Scientist: What is the most distinctive residue at this site on Mahau_1065, the UPF0102 protein from Bacillota?

Colleague: A phenylalanine on one of its helices, close to two alanines and to a loop carrying a proline and an isoleucine. Arginines border this nonpolar patch. All the structures and outcomes we discuss are computed, and none is measured.

Scientist: The target sequence is: MSSGRSLGNAGENMAAAYLLEHGYKISERNYRCPIGEMDIVAFDGEELVFVEVKTRTSLRYGYPYQAVDYRKQQRYYRISAFYRASHPQYADLNCRFDVIEVYLPNNDTQNINHIKNAFEVGDNRYY

Our starting minibinder is: NKEKRRRRYRLILEALEDYLEELDEEEEEEDDEDDLESLEELKKLARRIISKIKKVLKNFKDGEDFDEDEKKIEKSISKDIVELMELLERRRR

A model of the two together, with the target as the first chain:
Amino acid sequence: MSSGRSLGNAGENMAAAYLLEHGYKISERNYRCPIGEMDIVAFDGEELVFVEVKTRTSLRYGYPYQAVDYRKQQRYYRISAFYRASHPQYADLNCRFDVIEVYLPNNDTQNINHIKNAFEVGDNRYY
Amino acid sequence: NKEKRRRRYRLILEALEDYLEELDEEEEEEDDEDDLESLEELKKLARRIISKIKKVLKNFKDGEDFDEDEKKIEKSISKDIVELMELLERRRR
């Protein structure tokens, strides 16, 4: 039986594999800055995608996705600003914020829920 | 394009100012000399980044294109942010 950290790592590995299967390129995993962390930073073509991975040990249907609250949205915007400032070559790409829910134990990839644009505050080119 | 960059710098500025407040609170409760030194390194670097960002934001408000000195400051900001993240990674343990 995996520890909580091992379950989180498994969920992130599955999310990364899912993204690769769907044509994404992974830029970074476990990106950290002063005010928080982002599990995966990826490219969907020319779009920069910041991904939060939620690993669940659901015994049934996954719990319905809950909207990211305003305070957490603001933190994600700040994290993306740090990433783009430290990666000037990507600074002008459009970006979005996704959530990937992974349900463990998982015997196939059907237990992944990819929520694109989990929150939007106006035009994402704004950031 | 300038407007996007200005807004990103403002987000970073606000985040670093909040971060300094958090470090001040952490410092008040810390007695370990090594941990206090680590906190001071983080604060110095954050203040340095803030100072450089304020210079960049002043030029955006004036409506002037970045001159060669300001372009150097933007490169310096990028390097300082990378250094801050490396320091954060080493100190979080």

How do they meet?

Colleague: Binder helix 1 lays L11, I12, A15 and L16 over the patch around target F82, while binder E14 and D18 form salt bridges with target R78. Helix 3 brings binder L84, M85 and L88 against the target stretch from Y31 to P34. This design is our first template, meaning the best so far, on which mutations are made and against which each variant is judged.

Scientist: What happens with L11A, L16W and S78T in the binder?

Colleague: Predicted affinity is much lower, and the binder has no reliable placement. In the template, L11 rests against target Y77, R78 and A81, L16 touches target F82, and S78 hydrogen-bonds to the backbone of target A85. Alanine may leave a gap and tryptophan may crowd the patch, but the three effects cannot be separated.

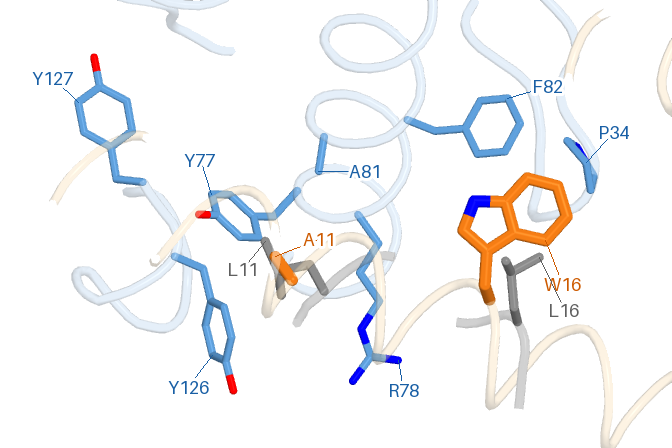
L11A and L16W near target Y77, R78, A81 and F82, with old side chains gray, new ones orange and target residues blue. In every panel, a dashed line is a polar contact in that particular model; the text counts only contacts that most of the models share.

Scientist: And Y19F on its own?

Colleague: Predicted affinity is about the same. Either ring lies against target P34, which suggests that the hydroxyl adds little. Binder K4 also picks up a contact with target Y127, but the template stays.

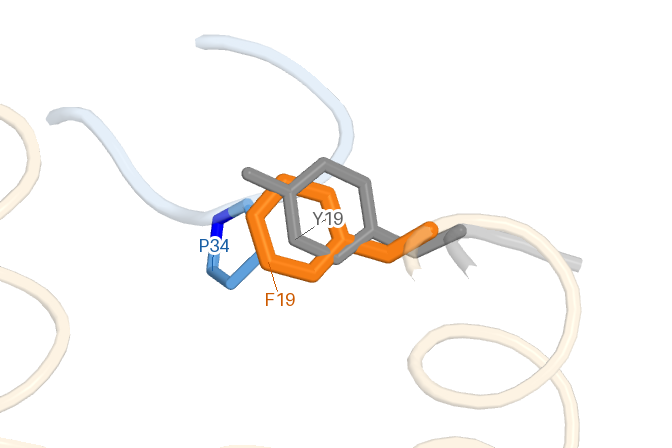
Y19F beside target P34.

Scientist: What about K4S?

Colleague: It leaves predicted affinity essentially unchanged. Neither lysine nor serine holds a steady contact with the target here, so shortening the side chain probably costs nothing at the interface.

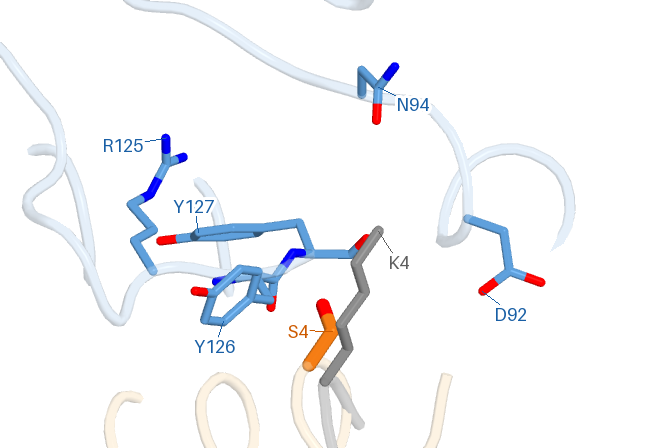
K4S with target D92, R125, Y126 and Y127.

Scientist: How does E89Q fare in helix 3?

Colleague: Predicted affinity hardly moves. The glutamate only grazes target R32, and glutamine has no lasting contact. Binder R7 also loses target Y126, and binder R92 stops packing against R32, so these peripheral contacts seem dispensable.

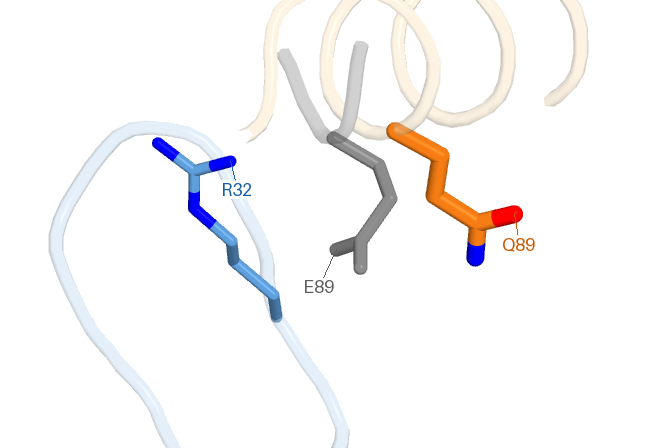
E89Q near target R32.

Scientist: Suppose we combine R8L, L11M and I12K.

Colleague: Predicted affinity is far lower, and the model cannot settle on a bound arrangement. Binder R8 normally lies along target A81, R84 and A91 and hydrogen-bonds to the A91 backbone, which a leucine side chain cannot do. L11M alters a neighbouring packing residue, and I12K puts a charge where isoleucine covers target A81 and F82. Burying that charge could be costly, though it is never tested alone.

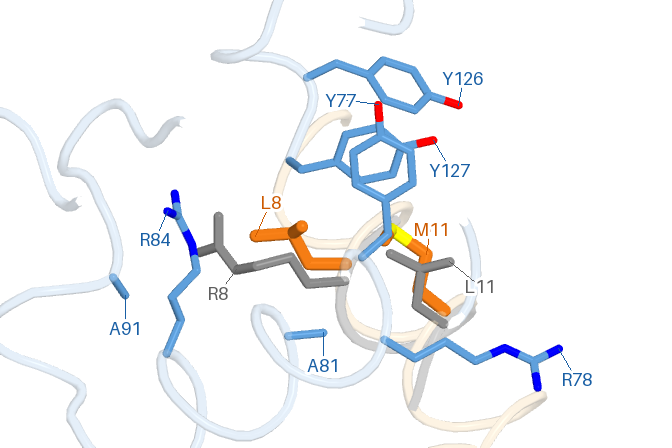
R8L and L11M, laid onto the template's pose, with target Y77, R78, A81, R84 and A91.

Scientist: What does E89H do?

Colleague: There is no real change in predicted affinity. Histidine packs against target R32, which glutamate only brushes, while binder R92 gives up its own packing there. One contact may simply replace another.

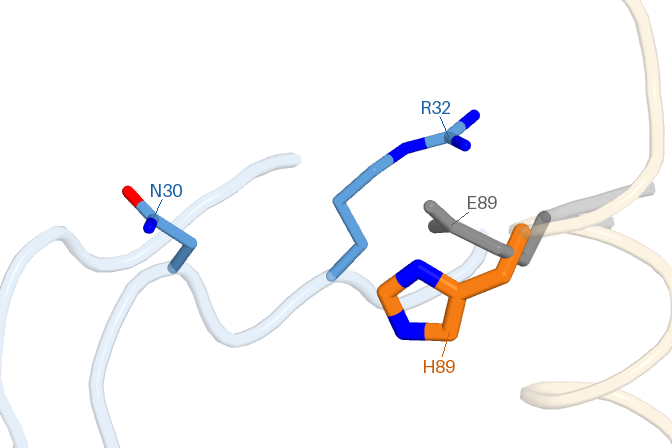
E89H with target N30 and R32.

Scientist: And Y19E together with E89K?

Colleague: This variant has lower predicted affinity. Glutamate at 19 scarcely reaches target P34, lysine at 89 finds no steady partner, and binder R92 moves away from target R32. Binder K4 gains a contact with target Y127. Losing the ring against the proline is a plausible cause, but a new positive charge near R32 could also contribute.

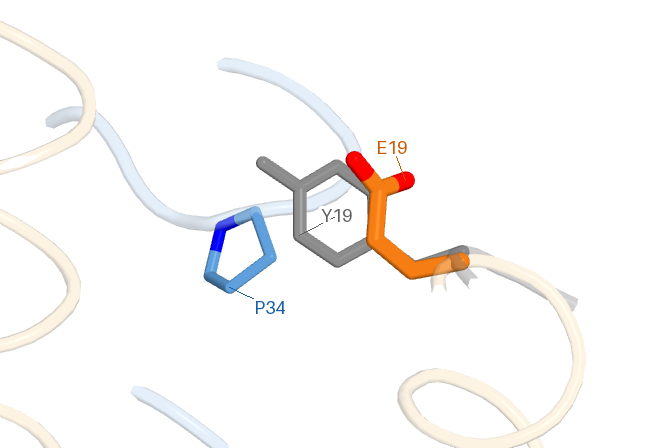
Y19E beside target P34.

Scientist: What comes of M85N?

Colleague: Predicted affinity is higher, and this becomes the template. Methionine packs against target Y31, C33 and F82. Asparagine keeps the C33 contact and hydrogen-bonds to Y31 and the backbone of R32. A short amide seems to suit this strand, whose polar groups methionine cannot pair with well. Nearby, binder S78 gains a hydrogen bond to the backbone of target S86, and binder I81 now touches that serine.

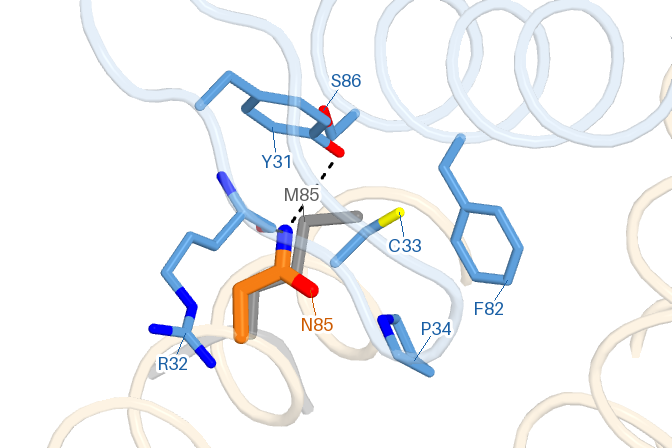
M85N with target Y31, R32, C33 and F82.

Scientist: On that template, how do R8I, I81F and R92M behave?

Colleague: They give much lower predicted affinity. Isoleucine at 8 still packs on the target but lacks the hydrogen bond to the A91 backbone, and methionine at 92 leaves target R32. Phenylalanine at 81 adds target A85 to its contacts with F82 and S86, yet binder N85 loses target Y31 and C33. The bulky ring may push helix 3 out of place. New contacts from binder K4 and R5 to target D92 and A91 evidently do not compensate.

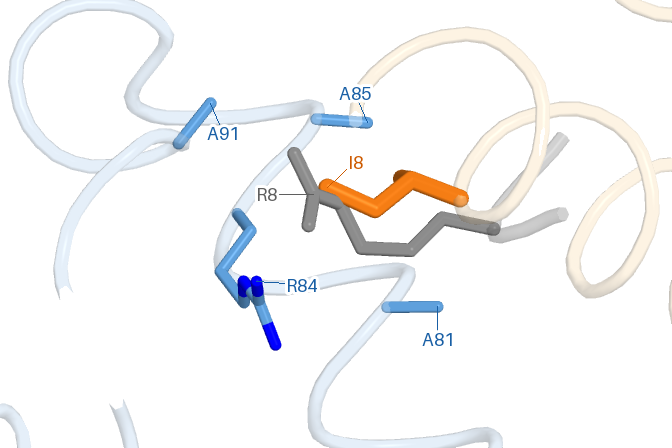
R8I with target A81, R84, A85 and A91.

Scientist: What about R8Y alone?

Colleague: Predicted affinity stays roughly level, so R8 remains. Tyrosine gives up the backbone hydrogen bond but spreads across target A81, R84, A85 and A91. It also removes a positive charge beside target R84, although binder K4 now approaches that arginine. These gains and losses may cancel.

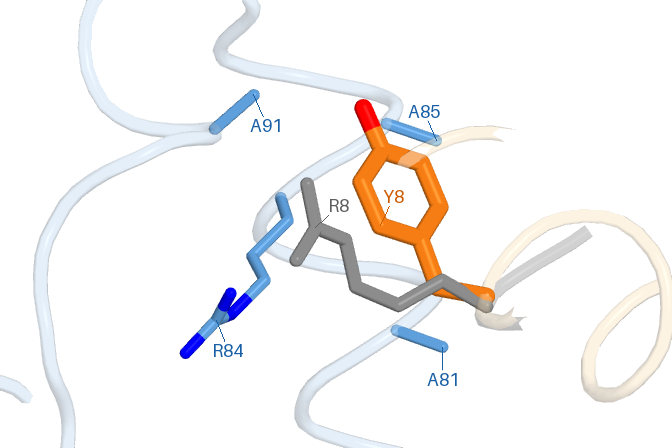
R8Y with target A81, R84, A85 and A91.

Scientist: And R5H paired with D18E?

Colleague: The pair has higher predicted affinity, and both mutations are carried forward. Binder R5, which forms a salt bridge with target D92 in the outgoing template, becomes a histidine that hydrogen-bonds to it. Glutamate at 18 keeps the salt bridge to target R78 with a longer reach, while binder A15 loses touch with R78. The contacts do not clearly explain the gain or show which mutation supplies it.

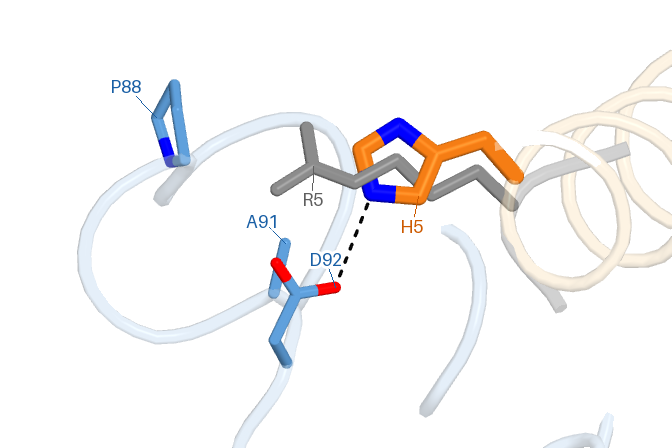
R5H with target P88, A91 and D92.

Scientist: How does Y19F do in this new background?

Colleague: Predicted affinity is again about equal to the template's. Phenylalanine covers target P34 as tyrosine does, consistent with the ring being the useful part. The template keeps Y19.

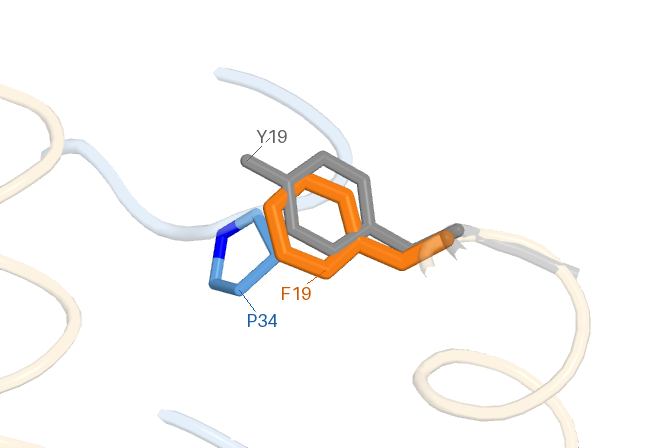
Y19F against target P34.

Scientist: What follows from H5E, R8L and L16I?

Colleague: Predicted affinity is much lower. Glutamate at 5 loses the hydrogen bond to target D92, and the two acids may repel. Leucine at 8 packs against target A81, R84, A85 and Y126 but loses A91 and its backbone bond. Isoleucine at 16 keeps target F82 while losing P34. Each mutation gives something up, so none can be singled out.

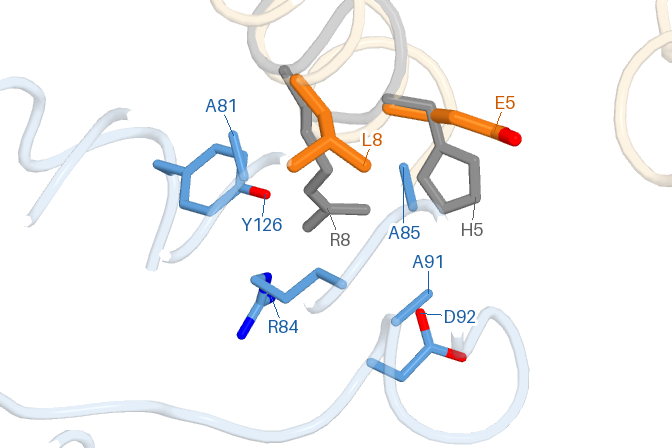
R8L and H5E with target A81, R84, A91, D92 and Y126.

Scientist: How about R7K, L11S and I81F?

Colleague: Here predicted affinity is far lower than the template's. Lysine at 7 swaps a faint contact with target Y126 for packing on Y127. Binder L11 sits against target Y77, A81 and Y126, whereas serine only skims Y77 and R78, probably leaving nonpolar surface uncovered. Binder A15 regains target R78. Phenylalanine at 81 again touches more of the target while binder N85 loses target Y31 and C33, so either L11S or I81F could account for much of the drop.

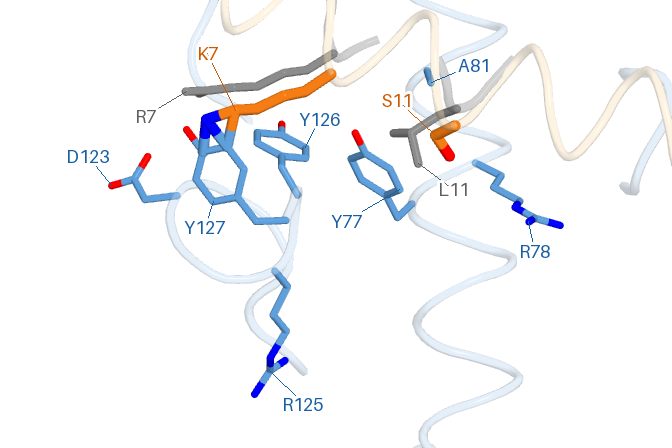
R7K and L11S with target Y77, R78, A81, Y126 and Y127.

Scientist: And the combination of A15S, S78A and L88I?

Colleague: Predicted affinity is higher, and all three enter the template. Serine at 15 keeps target F82 but loses I35. Alanine at 78 gives up hydrogen bonds to the backbone of target A85 and S86, and packs against S86 and P88. Isoleucine at 88 touches target C33 and P34, as leucine does. Alanine's preference for helices may help, but the contacts offer no clear reason for the gain.

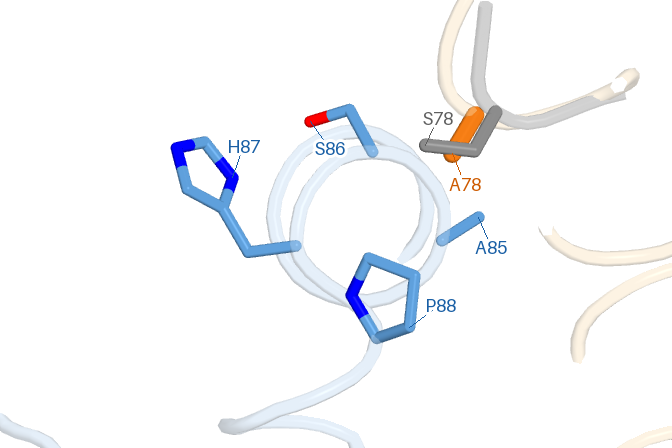
S78A with target A85, S86 and P88.

Scientist: What does N85Y do?

Colleague: It gives lower predicted affinity. Tyrosine leans on target R32, without asparagine's hydrogen bonds to Y31 and the R32 backbone or its contact with C33. Binder I88 loses C33 too, although binder S15 picks up target I35. As with methionine, a larger side chain seems unable to make the close polar contacts this strand offers.

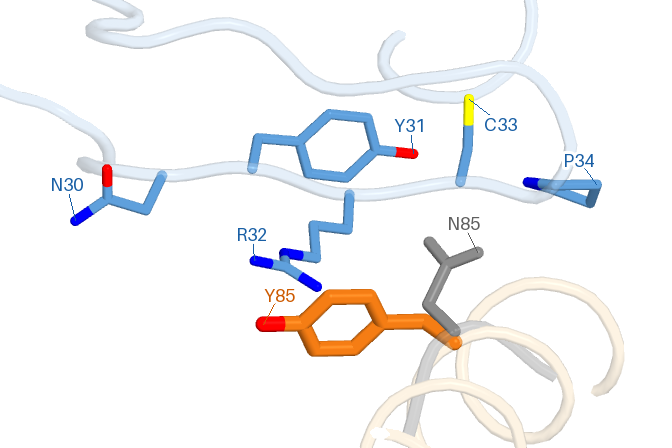
N85Y with target Y31, R32, C33 and P34.

Scientist: And Y19F with R92L?

Colleague: Predicted affinity is practically unchanged, so neither is kept. The ring at 19 stays on target P34. Leucine at 92 still touches target R32 and removes a like charge beside it, while binder I88 loses target C33. Any relief of repulsion appears small or is offset.

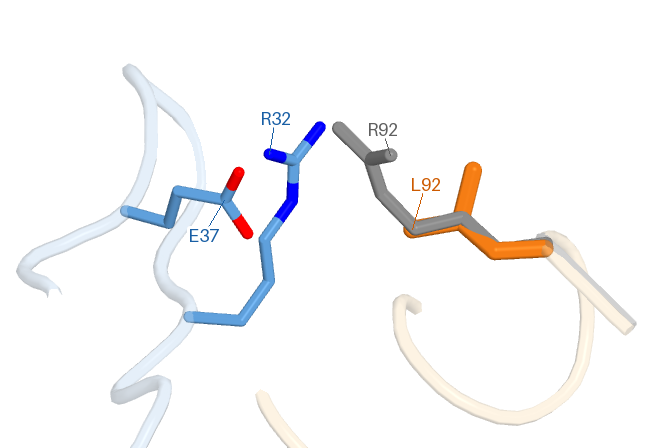
R92L with target R32 and E37.

Scientist: Which design comes out best overall?

Colleague: The one carrying R5H, A15S, D18E, S78A, M85N and L88I. Its predicted affinity is much higher than the starting design's, and its interface is modelled with confidence.

Its sequence is: NKEKHRRRYRLILESLEEYLEELDEEEEEEDDEDDLESLEELKKLARRIISKIKKVLKNFKDGEDFDEDEKKIEKSIAKDIVELNELIERRRR

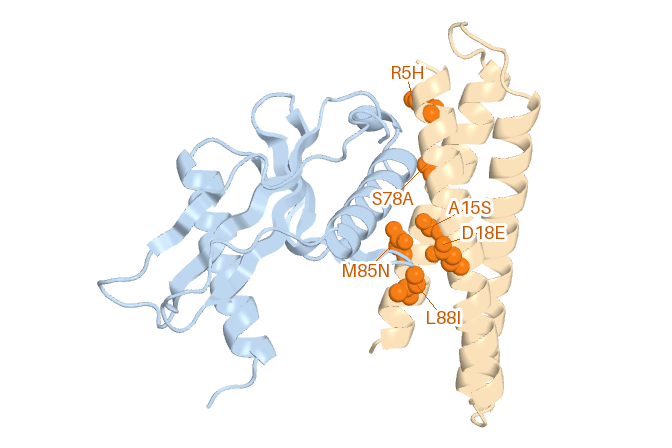
The final complex, with the target pale blue, the binder pale orange and side chains that differ from the start as orange spheres.

Scientist: So what does this target want from a binder?

Colleague: The predictions favor a nonpolar centre with well-placed polar groups around it. On binder helix 1, L11, I12 and L16 cover the surface from target Y77 to F82 and across to P34. Every variant that alters them has much lower predicted affinity, though always with several mutations at once. Position 15 works with a small residue, and 19 accepts either tyrosine or phenylalanine against P34. Around these, the best design has an acid at 18 for target R78, histidine at 5 for target D92, and arginine at 8, where tyrosine does about as well.

On helix 3, the clearest preference is asparagine at binder position 85, hydrogen-bonding to target Y31 and the R32 backbone. It is the only mutation that raises predicted affinity when tested alone. Binder A78, I81, L84 and I88 supply compact nonpolar packing around it, while positions 4, 89 and 92 look tolerant.

The predictions argue against methionine or tyrosine at binder position 85. More tentatively, since the evidence comes from combinations, they suggest avoiding a small residue at 11, a charge at 12, an acid at 5 or 19, leucine or isoleucine at 8, and a bulky ring at 16 or 81.